# Reshaping a nanobody against a helix-turn-helix protein

A methionine lies exposed on one helix of a DNA binding HTH domain-containing protein from Sorangium cellulosum, with greasy residues on one side and charged ones on the other. This protein was the target, and the binder was a nanobody.

Target: MAAESDGAACAAPPAEAPTPQPGADAMARLRQEMKALERQRVVEALEQSAGNQTRAAKLLGISLRTLINRIDEYGIPRPRKRMS

Starting nanobody: QVQLQESGGGLVQAGGSLRLSCAASGGTSNLRAMAWFRQAPGKAREFAAGILVDFGPTDYEDSVKGRFTISRDNAKNTMYLQMNSLKPEDTAVYYCAAIGVRYDSSGSRVYDYDYWGKGTQVTVSS

Predicted complex (target, then binder):
Amino acid sequence: MAAESDGAACAAPPAEAPTPQPGADAMARLRQEMKALERQRVVEALEQSAGNQTRAAKLLGISLRTLINRIDEYGIPRPRKRMS
Amino acid sequence: QVQLQESGGGLVQAGGSLRLSCAASGGTSNLRAMAWFRQAPGKAREFAAGILVDFGPTDYEDSVKGRFTISRDNAKNTMYLQMNSLKPEDTAVYYCAAIGVRYDSSGSRVYDYDYWGKGTQVTVSS
């Protein structure tokens, strides 16, 4: 009655990991680095596009909606319009 | 749930090349990143290469830089690892991994998921 004891049947969520996966720390590090790199690439594209979001999305090769979602997710400042 | 299936492993002589594939299926629209990890005999599973789903390659482990190239075909939801100039030290089980984020109907972030494949053996003979 050797049960499947590794957590391969499901993603290794914290509540369900029957054996800690040897790569769990590396995965957590990857997740953190992914977020930092996404933010950096968005900021750089906006700078190269002088704040033009449509152009920045084109530079990144993503949809405008994806770009806006990432700007919001990461709290990247947007220039406020000054209408007088 | 996302399912990850690796292929392309095998036996190759030192200096040779292999191309690994990882096909993602299921709810793949929530994927944000994918990566290859590897586990050599008697060692911990360690990062080899990663790619952002929307933004391209994130990084490579130092020992594989210049030899491995990670890429992704968004239309097929498939990630690739082109491995050139293989060394016996590259012998390992290679695991596909993916990071997903779920949002609710209002767009608020609800949950992060990690997904793993079953692995594919790469053996590089000297």

That methionine is the target's Met34; numbering is sequential along each chain, without an antibody scheme. Every structure and outcome here was computed, not measured. Each variant was made from, and compared with, the best design so far, called the parent.

## 1. A33S/D54L/A97G/G100F

With A33S/D54L/A97G/G100F, the binder was predicted to bind less readily, and no reliable pose emerged. In the parent, Ala33 and Ala97 had rested on the target's Met34 and Met27, while Asp54 formed a salt bridge with its Arg70. Leucine cannot supply that charge, though any of the swaps might have contributed.

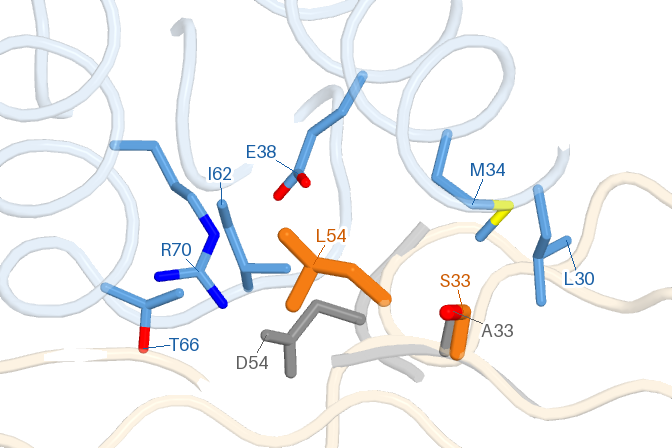
D54L and A33S near target Met34 and Arg70, with old side chains gray, new ones orange and target residues blue. Here and below, any dashes link polar atoms that lie close in one sampled model; some don't hold up in repeat predictions, and the text doesn't count them.

## 2. G56S/A97F/A98W/Y111M

Taking on G56S/A97F/A98W/Y111M brought a large predicted loss of binding. CDR3's Ala97 had sat against the target's Met27, which Ala98 grazed. Two aromatic rings may have overfilled this space, but the model was too uncertain to show it.

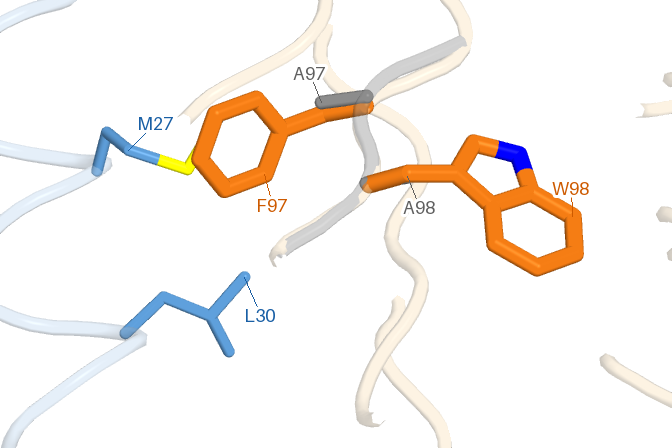
A97F and A98W laid onto the parent's pose, near target Met27 and Leu30.

## 3. R32N/D114E

The R32N/D114E variant's computed affinity fell sharply, leaving no dependable pose. Arg32 in CDR1 had made salt bridges to the target's Glu38 and Glu73 and a hydrogen bond to its Tyr74. Asparagine is shorter and uncharged. Glutamate kept the charge with which Asp114 had paired with target Arg31, but lengthened its reach. Either swap could have been responsible.

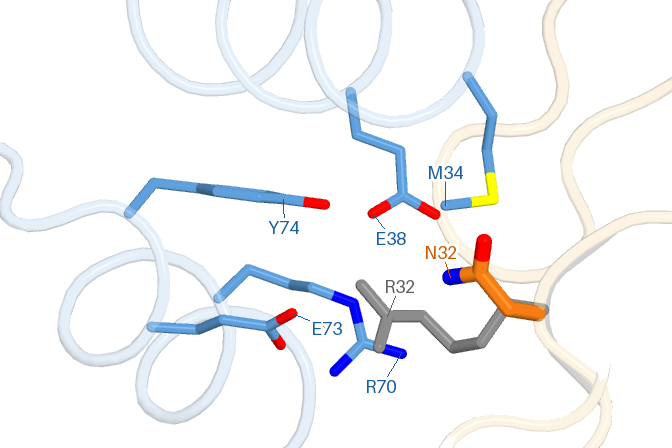
R32N laid onto the parent's pose, near target Glu38, Glu73 and Tyr74.

## 4. G100A/Y103R/Y113F/Y115L

Applied to the parent, G100A/Y103R/Y113F/Y115L strongly disfavored modelled binding. Among these CDR3 residues, Tyr103 had hydrogen-bonded to the target's Glu73. Tyr113 had bonded to target Arg31 through its backbone, which phenylalanine retains. Without a trustworthy pose, the cause stayed unclear.

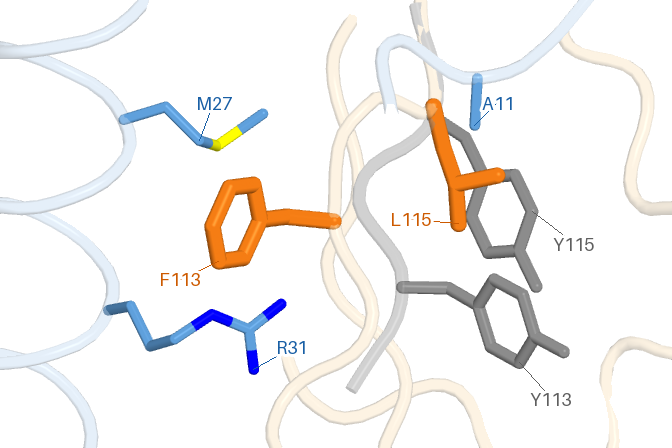
Y113F and Y115L laid onto the parent's pose, near target Met27 and Arg31.

## 5. Y103R/D112F

The prediction was that Y103R/D112F left binding about unchanged, so the parent stayed. Phe112 traded aspartate's salt bridges with the target's Arg31 and Lys35 for packing against both and Met34. Long basic side chains have greasy stems that can accommodate a ring. Arg103 lost the hydrogen bond to target Glu73, so gains and losses may have cancelled.

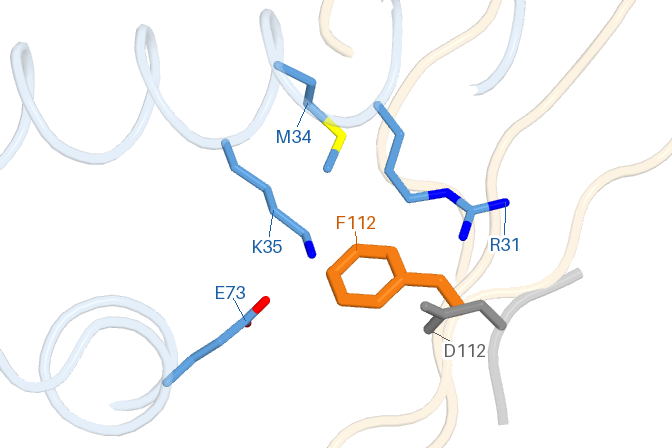
D112F near target Arg31, Met34 and Lys35.

## 6. R32H

The binder was changed by R32H, and predicted binding improved. Histidine gave up arginine's salt bridges and only brushed the target, but it also removed a positive charge from beside target Arg70. The pose shifted, and the binder's Arg109 paired with target Glu38, although it now lay near Arg70 itself. The rearrangement may explain the gain. This variant became the parent.

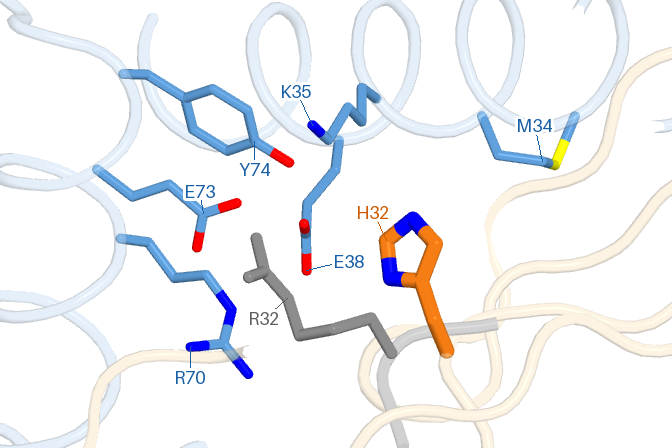
R32H near target Glu38, Arg70, Glu73 and Tyr74.

## 7. R102E

Carrying R102E, the binder was expected to bind less readily. Neither side chain at this CDR3 position touched the target steadily. Elsewhere, Arg109 stopped packing on target Arg70, and Tyr111 on target Lys35, suggesting an indirect effect through the loop.

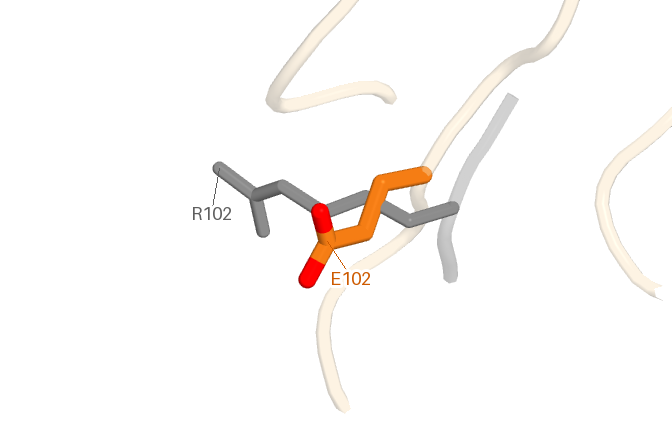
R102E with the parent laid onto the new pose, and no target residue close enough to draw.

## 8. D54K/I99V/V101L/Y111K

Adopting D54K/I99V/V101L/Y111K meant a steep loss of computed binding, with no settled pose. Lysine reversed the charge that had paired Asp54 with the target's Arg70. Valine shortened Ile99, which had lain on target Leu30 and Arg31, and Tyr111 had hydrogen-bonded to target Glu73. Several contacts were at risk together.

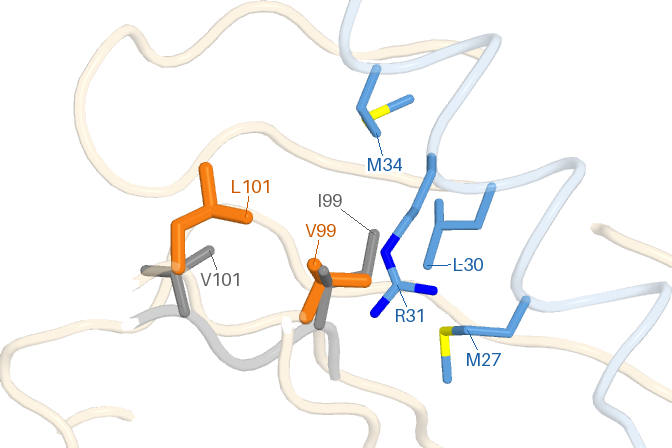
I99V and V101L near target Leu30, Arg31 and Met34.

## 9. V101A/R102E

The V101A/R102E variant's predicted affinity dropped greatly, and it could not be placed reliably. Neither original residue had held a steady target contact. The loss exceeded that of R102E alone, so Val101 may have helped support CDR3 in this setting.

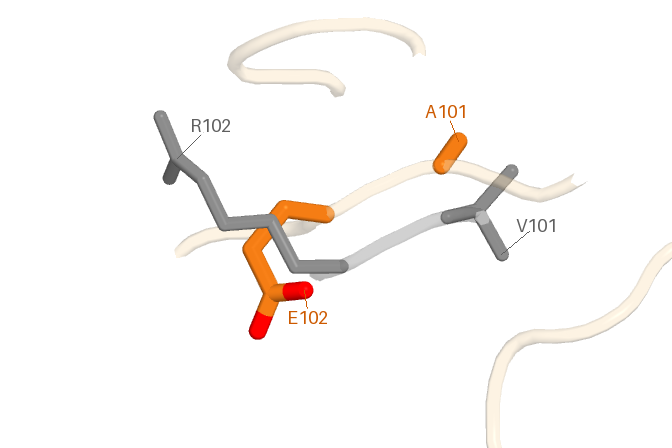
V101A and R102E, with no target residue close enough to draw.

## 10. D54Y/P57W/A98Y/I99W

In the model, D54Y/P57W/A98Y/I99W disfavored binding. Trp57 spread onto the target's Glu38 and Leu60, while Trp99 left its Leu30 for Met34 and Lys35. Tyr54 lay against target Ile62 but lacked the salt bridge to Arg70, and the binder's Phe55 lost its packing on target Arg41. The added bulk apparently did not repay what it displaced.

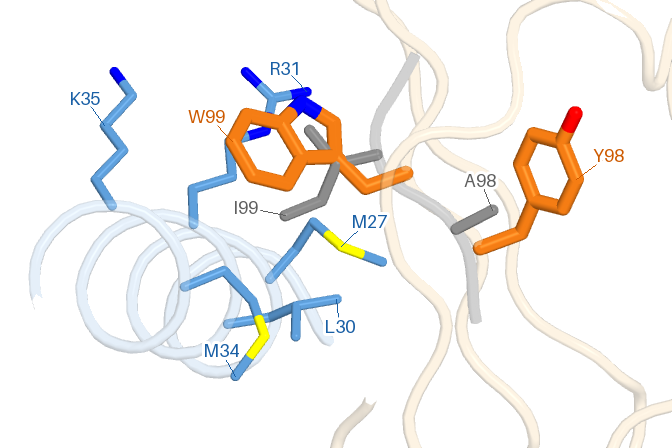
I99W and A98Y near target Met27, Leu30, Met34 and Lys35.

## 11. H32R/R102E/V110P/D114G

The calculation was that H32R/R102E/V110P/D114G strengthened binding. Restored Arg32 regained the target's Glu38, Glu73 and Tyr74 and packed on its Met34. In the shifted pose, the backbones of Phe55 and Pro57 hydrogen-bonded to target Arg41. Gly114 gave up a salt bridge to target Arg31, and neither Glu102 nor Pro110 made steady contact.

Arginine had earlier ranked below histidine, and R102E alone had been unfavorable, so the benefit probably depended on the combination. All four swaps were carried forward.

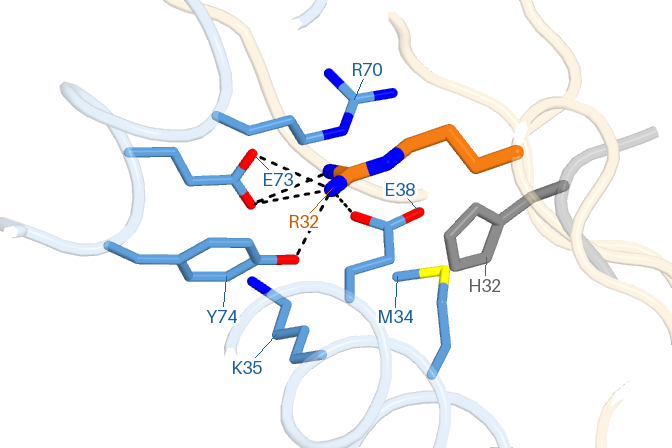
H32R near target Met34, Glu38, Glu73 and Tyr74.

## 12. A35L/S105K

After A35L/S105K, predicted binding was severely impaired. The binder's Ala35 had fitted against target Leu30, whereas leucine met target Arg31 in a different pose. Lys105 made no steady contact. Crowding at position 35 is plausible, though that swap was not tried alone.

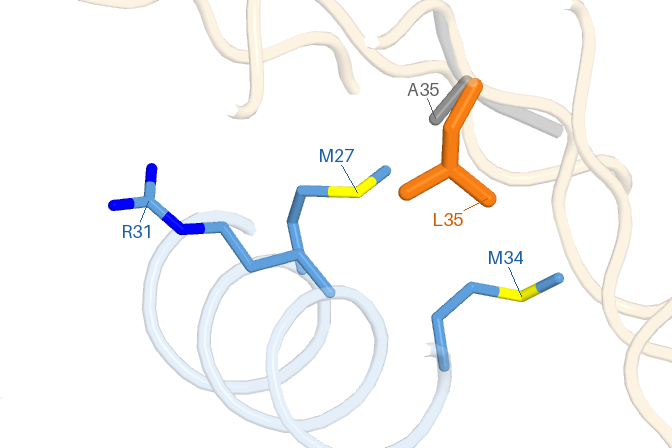
A35L near target Met27, Arg31 and Met34, with the parent laid onto the new pose.

## 13. D112L/Y113K

Given D112L/Y113K, the binder was predicted to bind far less readily and had no convincing pose. Leucine removed Asp112's salt bridge to the target's Lys35, and lysine added positive charge to a loop facing basic residues. Since phenylalanine had been tolerated at 112 in an earlier variant, the lost bridge may not be the whole explanation.

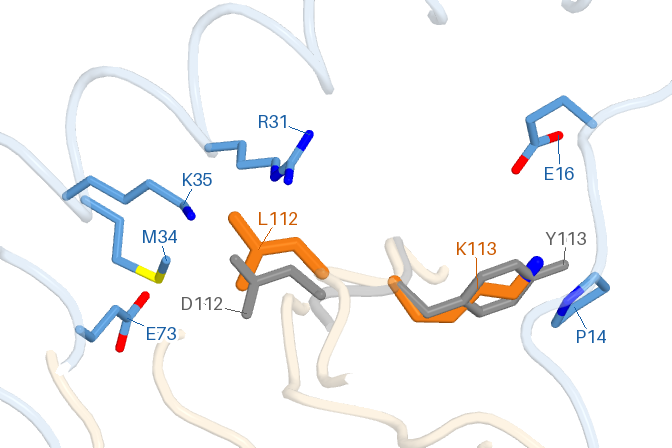
D112L and Y113K laid onto the parent's pose, near target Arg31 and Lys35.

## 14. G56T/I99L/S105V/Y111V

Introducing G56T/I99L/S105V/Y111V produced a major loss of modelled binding. Ile99 had touched the target's Met27, Leu30, Arg31 and Met34; leucine, the same size but branched differently, kept only Arg31. Val111 lost tyrosine's packing on target Pro13 and Pro14. On either side of Thr56, the backbone hydrogen bonds to target Arg41 disappeared, perhaps because the CDR2 turn needed glycine's flexibility.

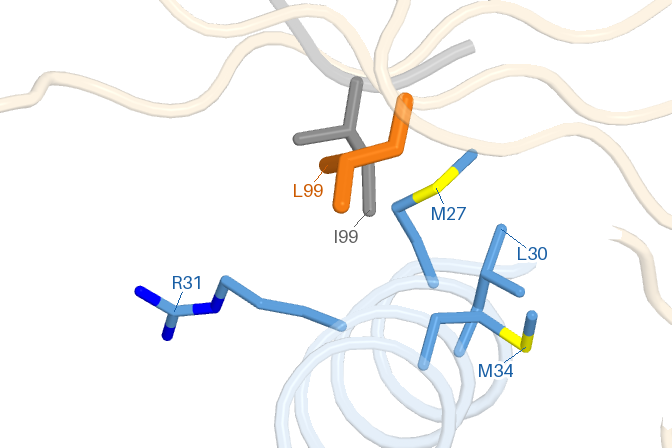
I99L near target Met27, Leu30, Arg31 and Met34.

## 15. P57I/D59G

The P57I/D59G variant's predicted affinity increased. In CDR2, Ile57 packed against the target's Arg41 in place of proline's backbone hydrogen bond, presumably suiting the arginine's hydrocarbon stem. Position 59 made no steady contact before or after. As the pose shifted, Tyr103 and Pro110 engaged target Glu73, while Arg32 lost its bond to target Tyr74. Both swaps were kept, their separate effects unknown.

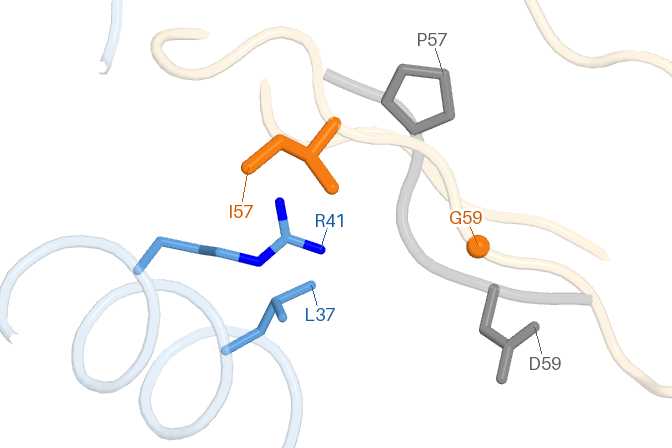
P57I and D59G near target Leu37 and Arg41.

## 16. R32G/A33S/Y103K/P110V

Applied together, R32G/A33S/Y103K/P110V heavily disfavored computed binding. Arg32, Tyr103 and Pro110 had all touched the target's Glu73, and none of their replacements did. Lys103 instead approached the like charge of target Arg70, while Ser33 still rested on target Met34. Losing Glu73 from three sides probably mattered.

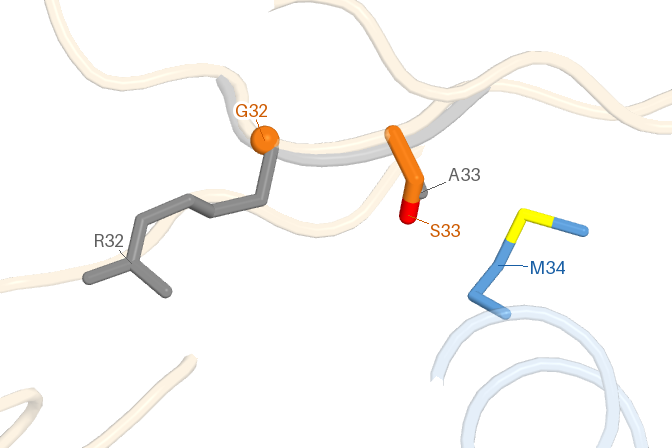
R32G and A33S near target Met34, with the parent laid onto the new pose.

## What the target wants

Variant 15 was the best design, differing from the start by P57I/D59G/R102E/V110P/D114G. Its predicted binding was far better than the start's, with moderate confidence in the interface.

Final nanobody: QVQLQESGGGLVQAGGSLRLSCAASGGTSNLRAMAWFRQAPGKAREFAAGILVDFGITGYEDSVKGRFTISRDNAKNTMYLQMNSLKPEDTAVYYCAAIGVEYDSSGSRPYDYGYWGKGTQVTVSS

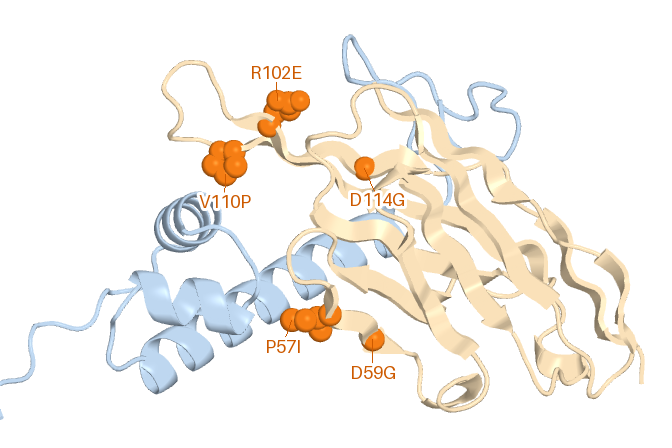
The final complex, with the target pale blue, the binder pale orange and side chains that differ from the start as orange spheres.

The predictions favor closely fitted hydrophobic cover for the target's Met27, Leu30 and Met34. The binder supplied it through Ile99, small alanines at 33 and 35, and framework Phe37, Phe47 and Trp116. Further along, they favor nonpolar CDR2 side chains: Leu52 on target Met34 and Leu37, Phe55 among its Val42, Leu60 and Ile62, and Ile57 on its Arg41.

Around this core, they favor Asp54 opposite the target's Arg70, and Arg32, Tyr103 and Pro110 around its Glu73, although histidine served at 32 in one setting. Asp112 paired with target Lys35, where an aromatic ring was also tolerated.

The predictions argue against enlarging binder positions 35, 97 and 98, replacing Ile99 or Gly56, removing the acid at 54, or stripping the contacts to target Glu73. These cautions come from combined swaps, so each remains an inference.